Designing a minibinder against an OmpR/PhoB-type domain

The target is an OmpR/PhoB-type domain-containing protein from Alphaproteobacteria: MERALERPAPRRLLVGDVDLDPRTRSVKRGGRHVRIGPKEFRLLESLMEQPGRVLSRDELLRAVWGHAAEVELRTVDAHVSRLRRALVRGRESDPIETFRGVGYSFVER

The starting design is a 70-residue minibinder: GEEAKEYFREKVKEVKTNEELIAFLKVLGKNIKDIDFFAEMVKEYMKRDTPPVEAMRVYNKAMDEAEAAQ

This is the structural model for those sequences.
């Protein structure tokens, strides 16, 4: 019998109306499929693992790009911008909050 | 001045709770108008802990007020 609790599987995240499934690499917002690239997916996943907490640009860079020396902090900002454009359609609220010079947080609503 | 900044550099090392962080950021914002220094202080705290969004909204307010005073 398979014991699912012992598998080191990524966990599905649901925060507010955003639903992230790492098994299928899919994101839904209120039932709508959100199409994003692999870096934006990792970035969103990192933020949603600690909702209501601020993650620095350095922490996000390490989480998404690893320890690569060739990636600048402004790359994080560009990918957050792309992620926001994919997440926010019509009258939807922006679930990502910016803290200039520091980093970002995923917030409910 | 620089004496005030040195005080805050030492004080931030003693901040432990979310409530203390909020109080620290409010006092910082009333006494210092250097936005790069605000980011320096938060990043120093972040070496030890991840701040909650509520504390960081105080940071954003202090940043906005410092810029308005320019």
């Amino acid at each position: 019998m398979e014991r699912a609790l012992e598998r080191p599987a990524p966990r599905r995240l649901l925060v507010g109306d955003v639903d992230l499934d790492p098994r299928t690499r899919s994101v839904k917002r209120g039932g709508r499929h959100v199409r994003i690239g692999p870096k934006e997916f990792r970035l969103l996943e990192s933020l949603m693992e600690q909702p209501g907490r601020v993650l620095s640009r350095d922490e996000l860079l390490r989480a998404v790009w690893g320890h690569a020396a060739e990636v600048e902090l402004r790359t994080v900002d560009a990918h957050v911008s792309r992620l926001r454009r994919a997440l926010v359609r019509g009258r939807e609220s922006d679930p990502i909050e910016t803290f200039r010079g520091v980093g970002y947080s995923f917030v409910e609503r | 001045g620089e004496e005030a900044k040195e005080y805050f550099r030492e004080k931030v090392k003693e901040v432990k709770t979310n409530e203390e962080l909020i109080a620290f950021l409010k006092v910082l914002g009333k006494n210092i108008k250097d936005i790069d220094f605000f980011a320096e202080m938060v990043k120093e705290y972040m070496k030890r802990d991840t701040p909650p969004v509520e504390a960081m909204r105080v940071y954003n307010k202090a940043m906005d007020e410092a810029e308005a005073a320019q």

The site is made mostly of strands and loops. Target Val54, Phe99, Val102 and Val107 offer a hydrophobic surface, while Arg53, Glu97 and Arg100 supply charges. All structures and binding effects described here come from computation, and none has been measured at the bench.

The binder meets this site with two helices and the loop between them. On helix 3, Ala39 rests on target Gly101, Val42 on Val102, and Met46 on Val54, Leu55, Ser56 and Val102. Binder Thr50, Pro51 and Val53 form backbone hydrogen bonds with target Arg53, Val54 and Gly52, respectively. On helix 4, Met56 covers the hydrophobic surface, Tyr59 and Asn60 hydrogen-bond to the target backbone, Arg57 pairs with target Glu97, and Asp64 and Glu67 pair with target Arg100.

Each trial makes substitutions in the best design so far, called the parent, and is compared with it.

What does V12I/A39P do to the starting design? Prediction: The pair is expected to enhance affinity and is carried forward. Binder position 12, in helix 1, has no lasting target contact as either residue. In helix 3, Pro39 sits against target Gly101 just as alanine did. Proline may stiffen the local backbone, or isoleucine may improve the binder's own packing, but the contacts do not explain the gain.

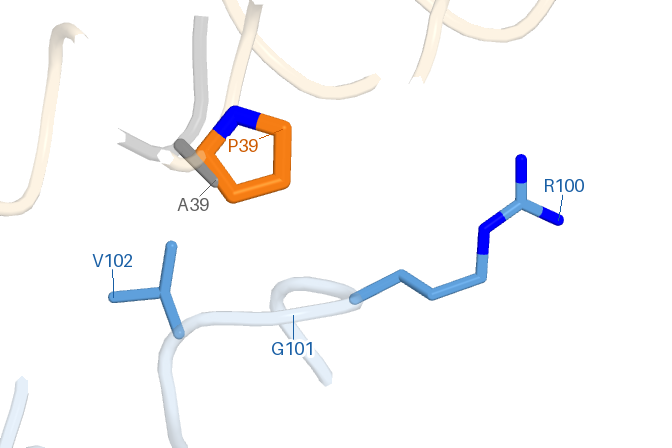
A39P beside target Arg100, Gly101 and Val102, with the old side chain in gray, the new one in orange and target residues in blue. Here and below, any dashes link polar atoms that lie close in one sampled model; only those that persist from model to model count as bonds in the text.

How does M56K/E67V fare? Prediction: It comes out far behind, and the parent stays. Binder Met56 lies against target Val54, Phe99 and Val102 in the parent, and Glu67 forms a salt bridge with target Arg100. The variant cannot be placed reliably on the target. Putting a charge on a hydrophobic surface is a plausible cause, although valine also removes the acid that pairs with Arg100.

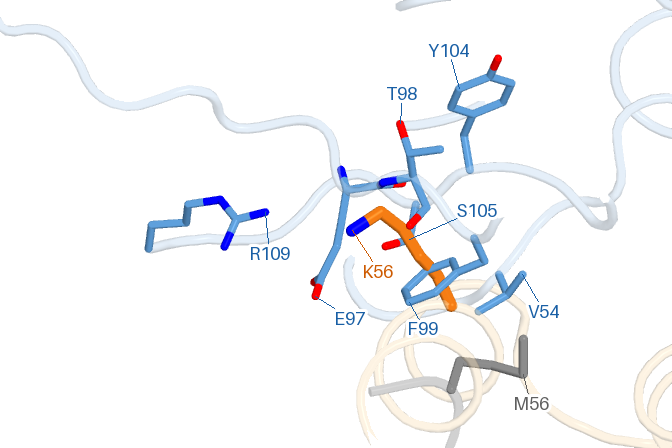
M56K, overlaid on the parent's pose, with target residues including Val54, Glu97 and Phe99.

What about M63F/E67Q, toward the end of helix 4? Prediction: The effect is predicted to be neutral, and neither substitution is kept. Binder Phe63 leans on target Arg100 as methionine did. Gln67 gives up the salt bridge and only grazes that arginine, but binder Asp64 picks up a bridge to it that this parent lacks, which may compensate.

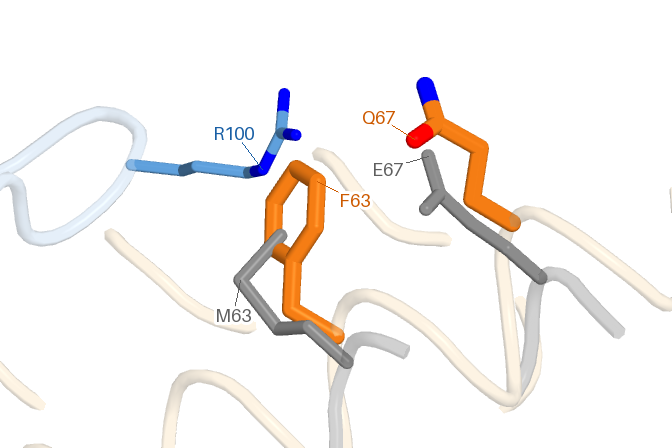
M63F/E67Q next to target Arg100.

Does I35L/V42I/P52F change the picture? Prediction: A large gain in affinity is expected, and this becomes the parent. In the binder loop, Pro52 had no consistent target contact, whereas Phe52 lies against target Arg53. Binder residue 35 still just brushes target Arg100, and residue 42 still meets Val102. Relative to the parent, binder Pro51 also gains its backbone hydrogen bond to target Val54, and binder Val53 its contact with Phe99. An aromatic ring suits arginine's flat, charged group, so Phe52 is an appealing explanation, but the three substitutions are not tested separately.

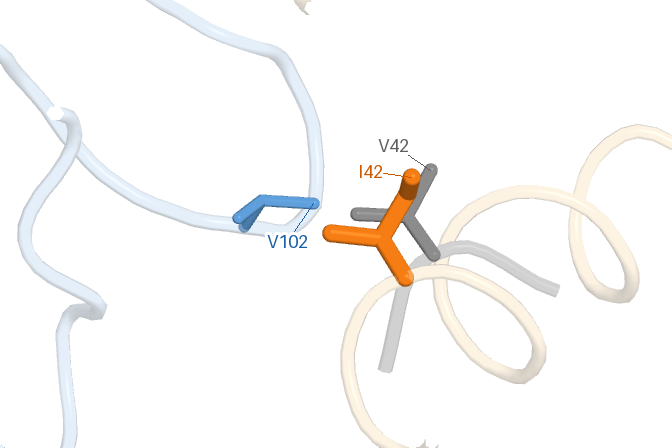
V42I with target Val102.

What follows from P51I/Y59W? Prediction: The pair is predicted to be strongly deleterious and is dropped. Binder Ile51 keeps the backbone bond to target Val54 and adds packing there. Tyr59 had touched target Phe99 and Val102 while hydrogen-bonding to the Arg100 backbone, but Trp59 only skims Arg100. The larger ring may not fit, and losing proline may also loosen the loop.

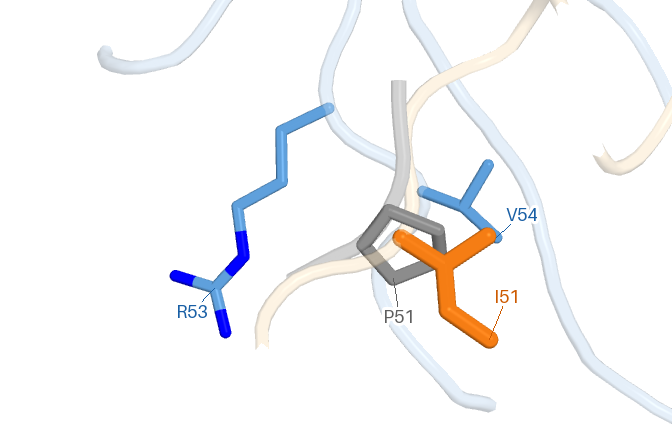
P51I alongside target Arg53 and Val54.

How does helix 3 respond to I42L/M46I? Prediction: The variant falls far behind the parent. Binder Leu42 still contacts target Val102, but Ile46 reaches only Ser56, where methionine also reached Leu55. A shorter, branched side chain at 46 may cover this stretch less well, though the new shape at 42 could contribute too.

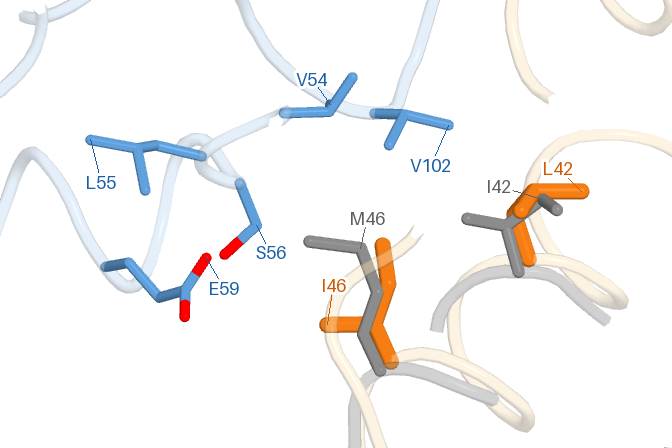
I42L/M46I with target Val54, Leu55, Ser56 and Val102.

What is the effect of L35I/P51Q? Prediction: It is expected to reduce affinity sharply, so the parent stands. Binder residue 35 loses its faint contact with target Arg100. Gln51 lacks the backbone bond to target Val54 and only brushes Gly52 and Arg53. Binder Thr50 and Phe52 both stop packing against Arg53, while Met46 trades target Ser56 for Val102. The spread of these changes suggests that the whole loop shifts.

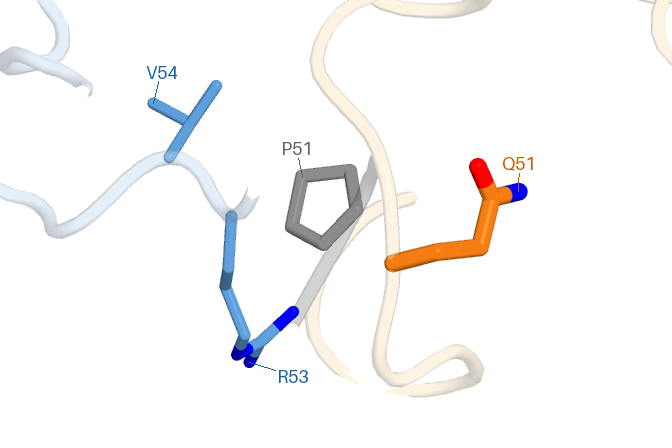
P51Q near target Arg53 and Val54.

Where does D49N/M56L/N60Q land? Prediction: It comes out far behind and is set aside. Binder Asn49 loses a slight contact with target Arg53, while Leu56 keeps methionine's hydrophobic partners. Asn60 had touched target Phe99 and bonded to the Thr98 backbone, but the longer Gln60 bonds to the Arg100 backbone instead. Binder Met46 and Arg57 gain packing, yet Pro39 leaves target Gly101 and Tyr59 leaves Phe99. The interface seems to settle differently, with no single substitution clearly responsible.

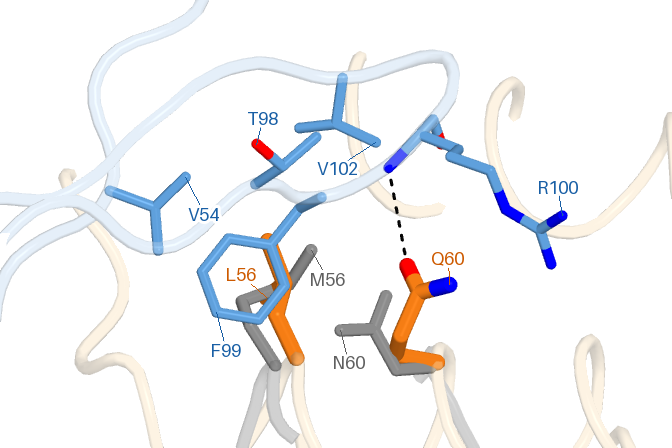
M56L/N60Q among target Val54, Thr98, Phe99, Arg100 and Val102.

What does Y59H do on its own? Prediction: It is predicted to be strongly deleterious and is not kept. No dependable binding arrangement emerges. Histidine is smaller and more polar than tyrosine, and probably cannot both cover target Phe99 and Val102 and reach the Arg100 backbone. Since tryptophan also lost these contacts, an aromatic ring alone appears insufficient.

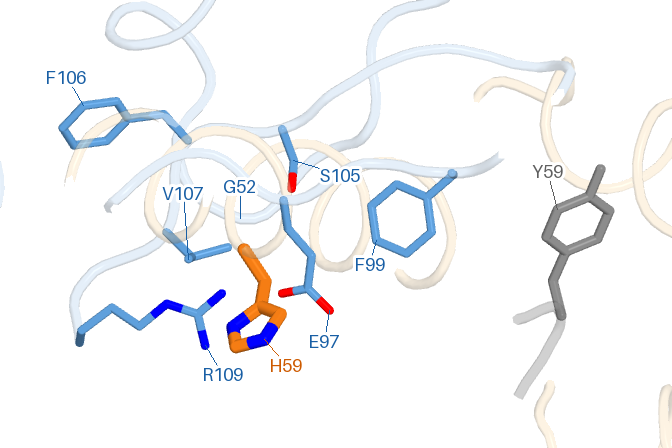
Y59H, overlaid on the parent's pose, with target residues including Glu97, Phe99 and Val107.

How does M56F/R57Y/E67K compare? Prediction: Expected affinity drops steeply, and the parent is retained. Binder Phe56 holds target Val54 and Phe99 but misses Val102. Tyr57 gives up the salt bridge to target Glu97 and hardly meets Phe99, while Lys67 loses the bridge to Arg100, whose charge it now shares. Binder Asn60 also leaves Phe99. Extra packing by binder Met46 and a new bridge from Asp49 to target Arg53 apparently cannot cover these losses.

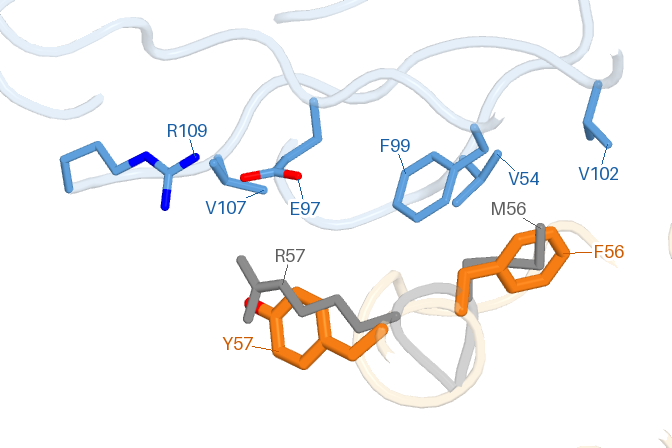
M56F/R57Y with target Val54, Glu97, Phe99 and Val102.

And D49E/R57Y/Y59I? Prediction: This set trails the parent by a wide margin. Its position on the target is uncertain, so only the old contacts offer clues. Binder Asp49 had little contact with target Arg53, making the other two substitutions likelier causes: Tyr57 has no charge to pair with target Glu97, and Ile59 has no hydroxyl for the Arg100 backbone.

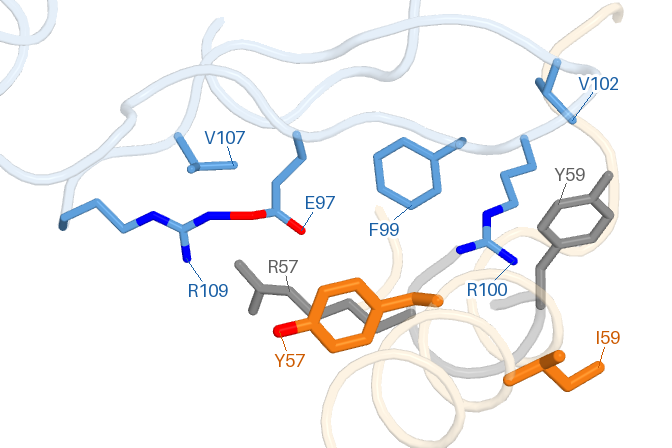
R57Y/Y59I with target Glu97, Phe99, Arg100 and Val102.

What comes of D49S/P51E/E67M? Prediction: A large loss of affinity is expected, and the parent stays. The variant finds no convincing placement. It alters the binder loop beside target Arg53 and Val54 and removes the acid facing Arg100. Losing that acid was tolerated in M63F/E67Q, which points tentatively toward the loop.

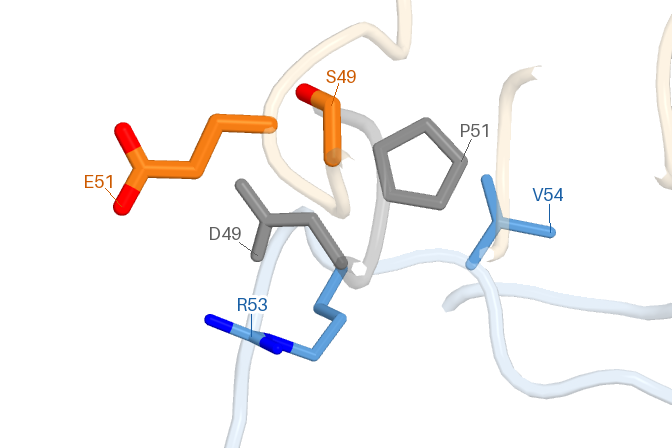
D49S/P51E beside target Arg53 and Val54.

What happens with K43L? Prediction: It is predicted to be beneficial and gives the new parent. On helix 3, Lys43 only grazed target Gly101. Leu43 settles against target Val102, and binder Met46 gains contact with the same valine. Replacing a little-used charged side chain with a hydrophobic one probably encloses Val102 more fully.

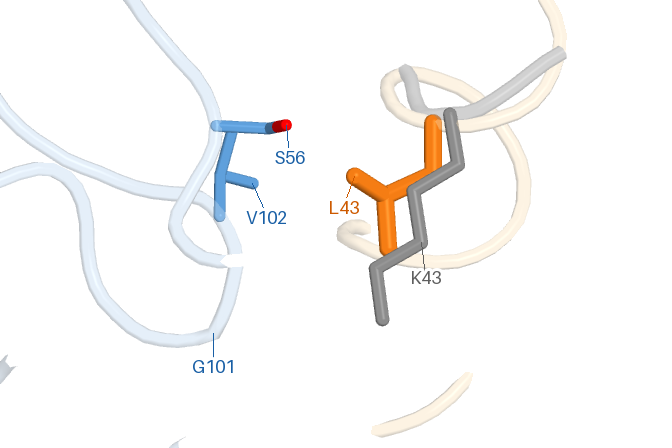
K43L with target Ser56, Gly101 and Val102.

What about I42F, one residue away? Prediction: It comes out far behind and is discarded. Binder Ile42 sits against target Val102, whereas the phenylalanine variant has no reliable bound arrangement. The ring may be too bulky. Shape could matter as well as size, since leucine here was also part of an unfavorable pair.

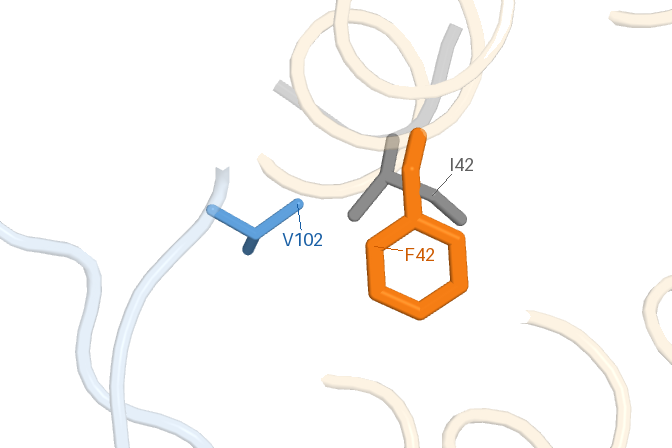
I42F next to target Val102.

How does helix 4 take R57G/N60F/M63I? Prediction: The combination is expected to reduce affinity greatly, leaving the parent in place. The variant cannot be positioned with confidence. It replaces the binder side chains that bridge to target Glu97, hydrogen-bond to Thr98 and rest on Arg100. Glycine also tends to destabilize helices, so several causes are possible.

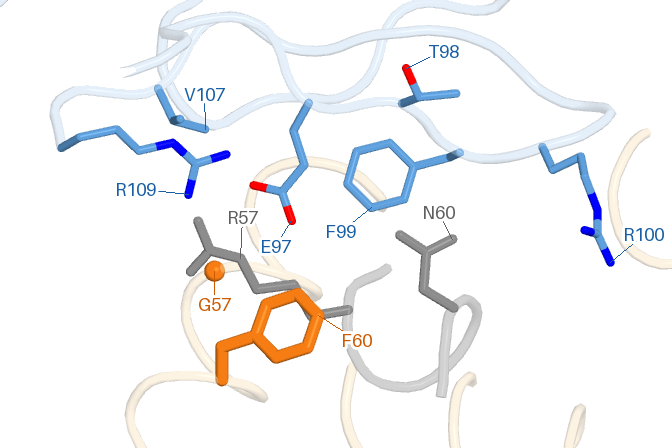
R57G/N60F, overlaid on the parent's pose, with target Glu97, Thr98, Phe99 and Arg100.

What does L35A/M63L/E67L bring? Prediction: It finishes about level with the parent and is not adopted. All three substitutions loosen contact with target Arg100. Binder Ala35 no longer reaches it steadily, and Leu63 and Leu67 merely brush it, in place of packing and a salt bridge. These contacts seem to contribute little.

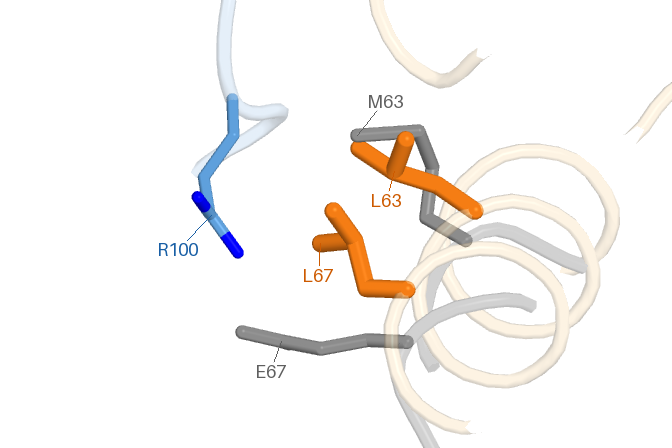
M63L/E67L beside target Arg100.

What does P51L do alone? Prediction: It is predicted to be strongly deleterious and is dropped. Binder Leu51 keeps the backbone bond to target Val54 and adds packing, as isoleucine did, but neighboring Thr50 loses its backbone hydrogen bond to target Arg53. Variants carrying isoleucine, glutamine, glutamate or leucine here all fall far behind, although only leucine is tested alone. Proline's ring may hold the loop in a shape that matches the target.

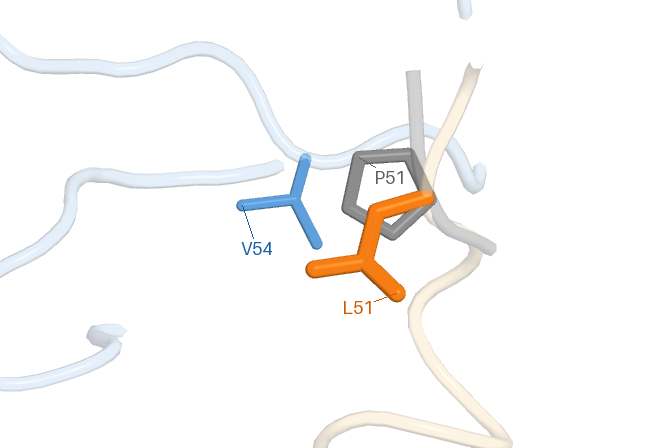
P51L with target Val54.

The best design overall comes from the K43L trial and carries V12I/I35L/A39P/V42I/K43L/P52F. It comes out far ahead of the start in the prediction, with a confidently modelled interface.

Its sequence is: GEEAKEYFREKIKEVKTNEELIAFLKVLGKNIKDLDFFPEMILEYMKRDTPFVEAMRVYNKAMDEAEAAQ

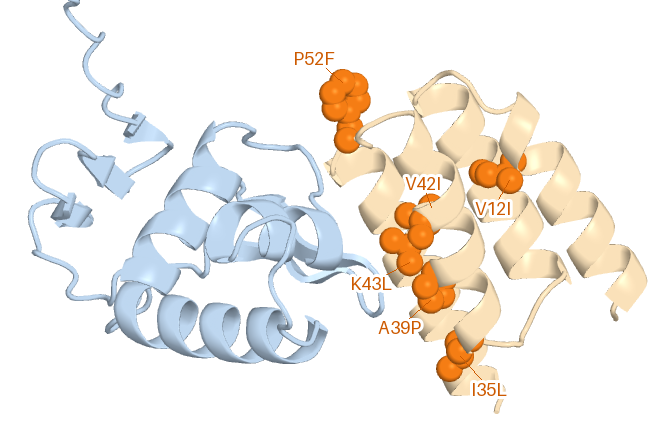
The final complex, with the target in pale blue, the binder in pale orange and side chains that differ from the start as orange spheres.

For this target, the predictions favor a close hydrophobic fit over Val54, Phe99 and Val102. The binder supplies it with compact Ile42, aliphatic Leu43 and Val53, and flexible methionines at 46 and 56. In the binder loop, they favor proline at 51, within the run of backbone hydrogen bonds to target Gly52, Arg53 and Val54. Binder Phe52 against target Arg53 and Pro39 against Gly101 also belong to the preferred design, though each arrives with other substitutions.

On helix 4, the predictions favor tyrosine at 59, which combines packing with a hydrogen bond to the target backbone. Binder Arg57 and the short, polar Asn60 look worth keeping, on the weaker evidence of combined substitutions, while positions 63 and 67 tolerate several uncharged replacements. The changes to avoid are replacing Pro51 or Tyr59, putting a bulky ring at 42 and, probably, placing a charge at 56.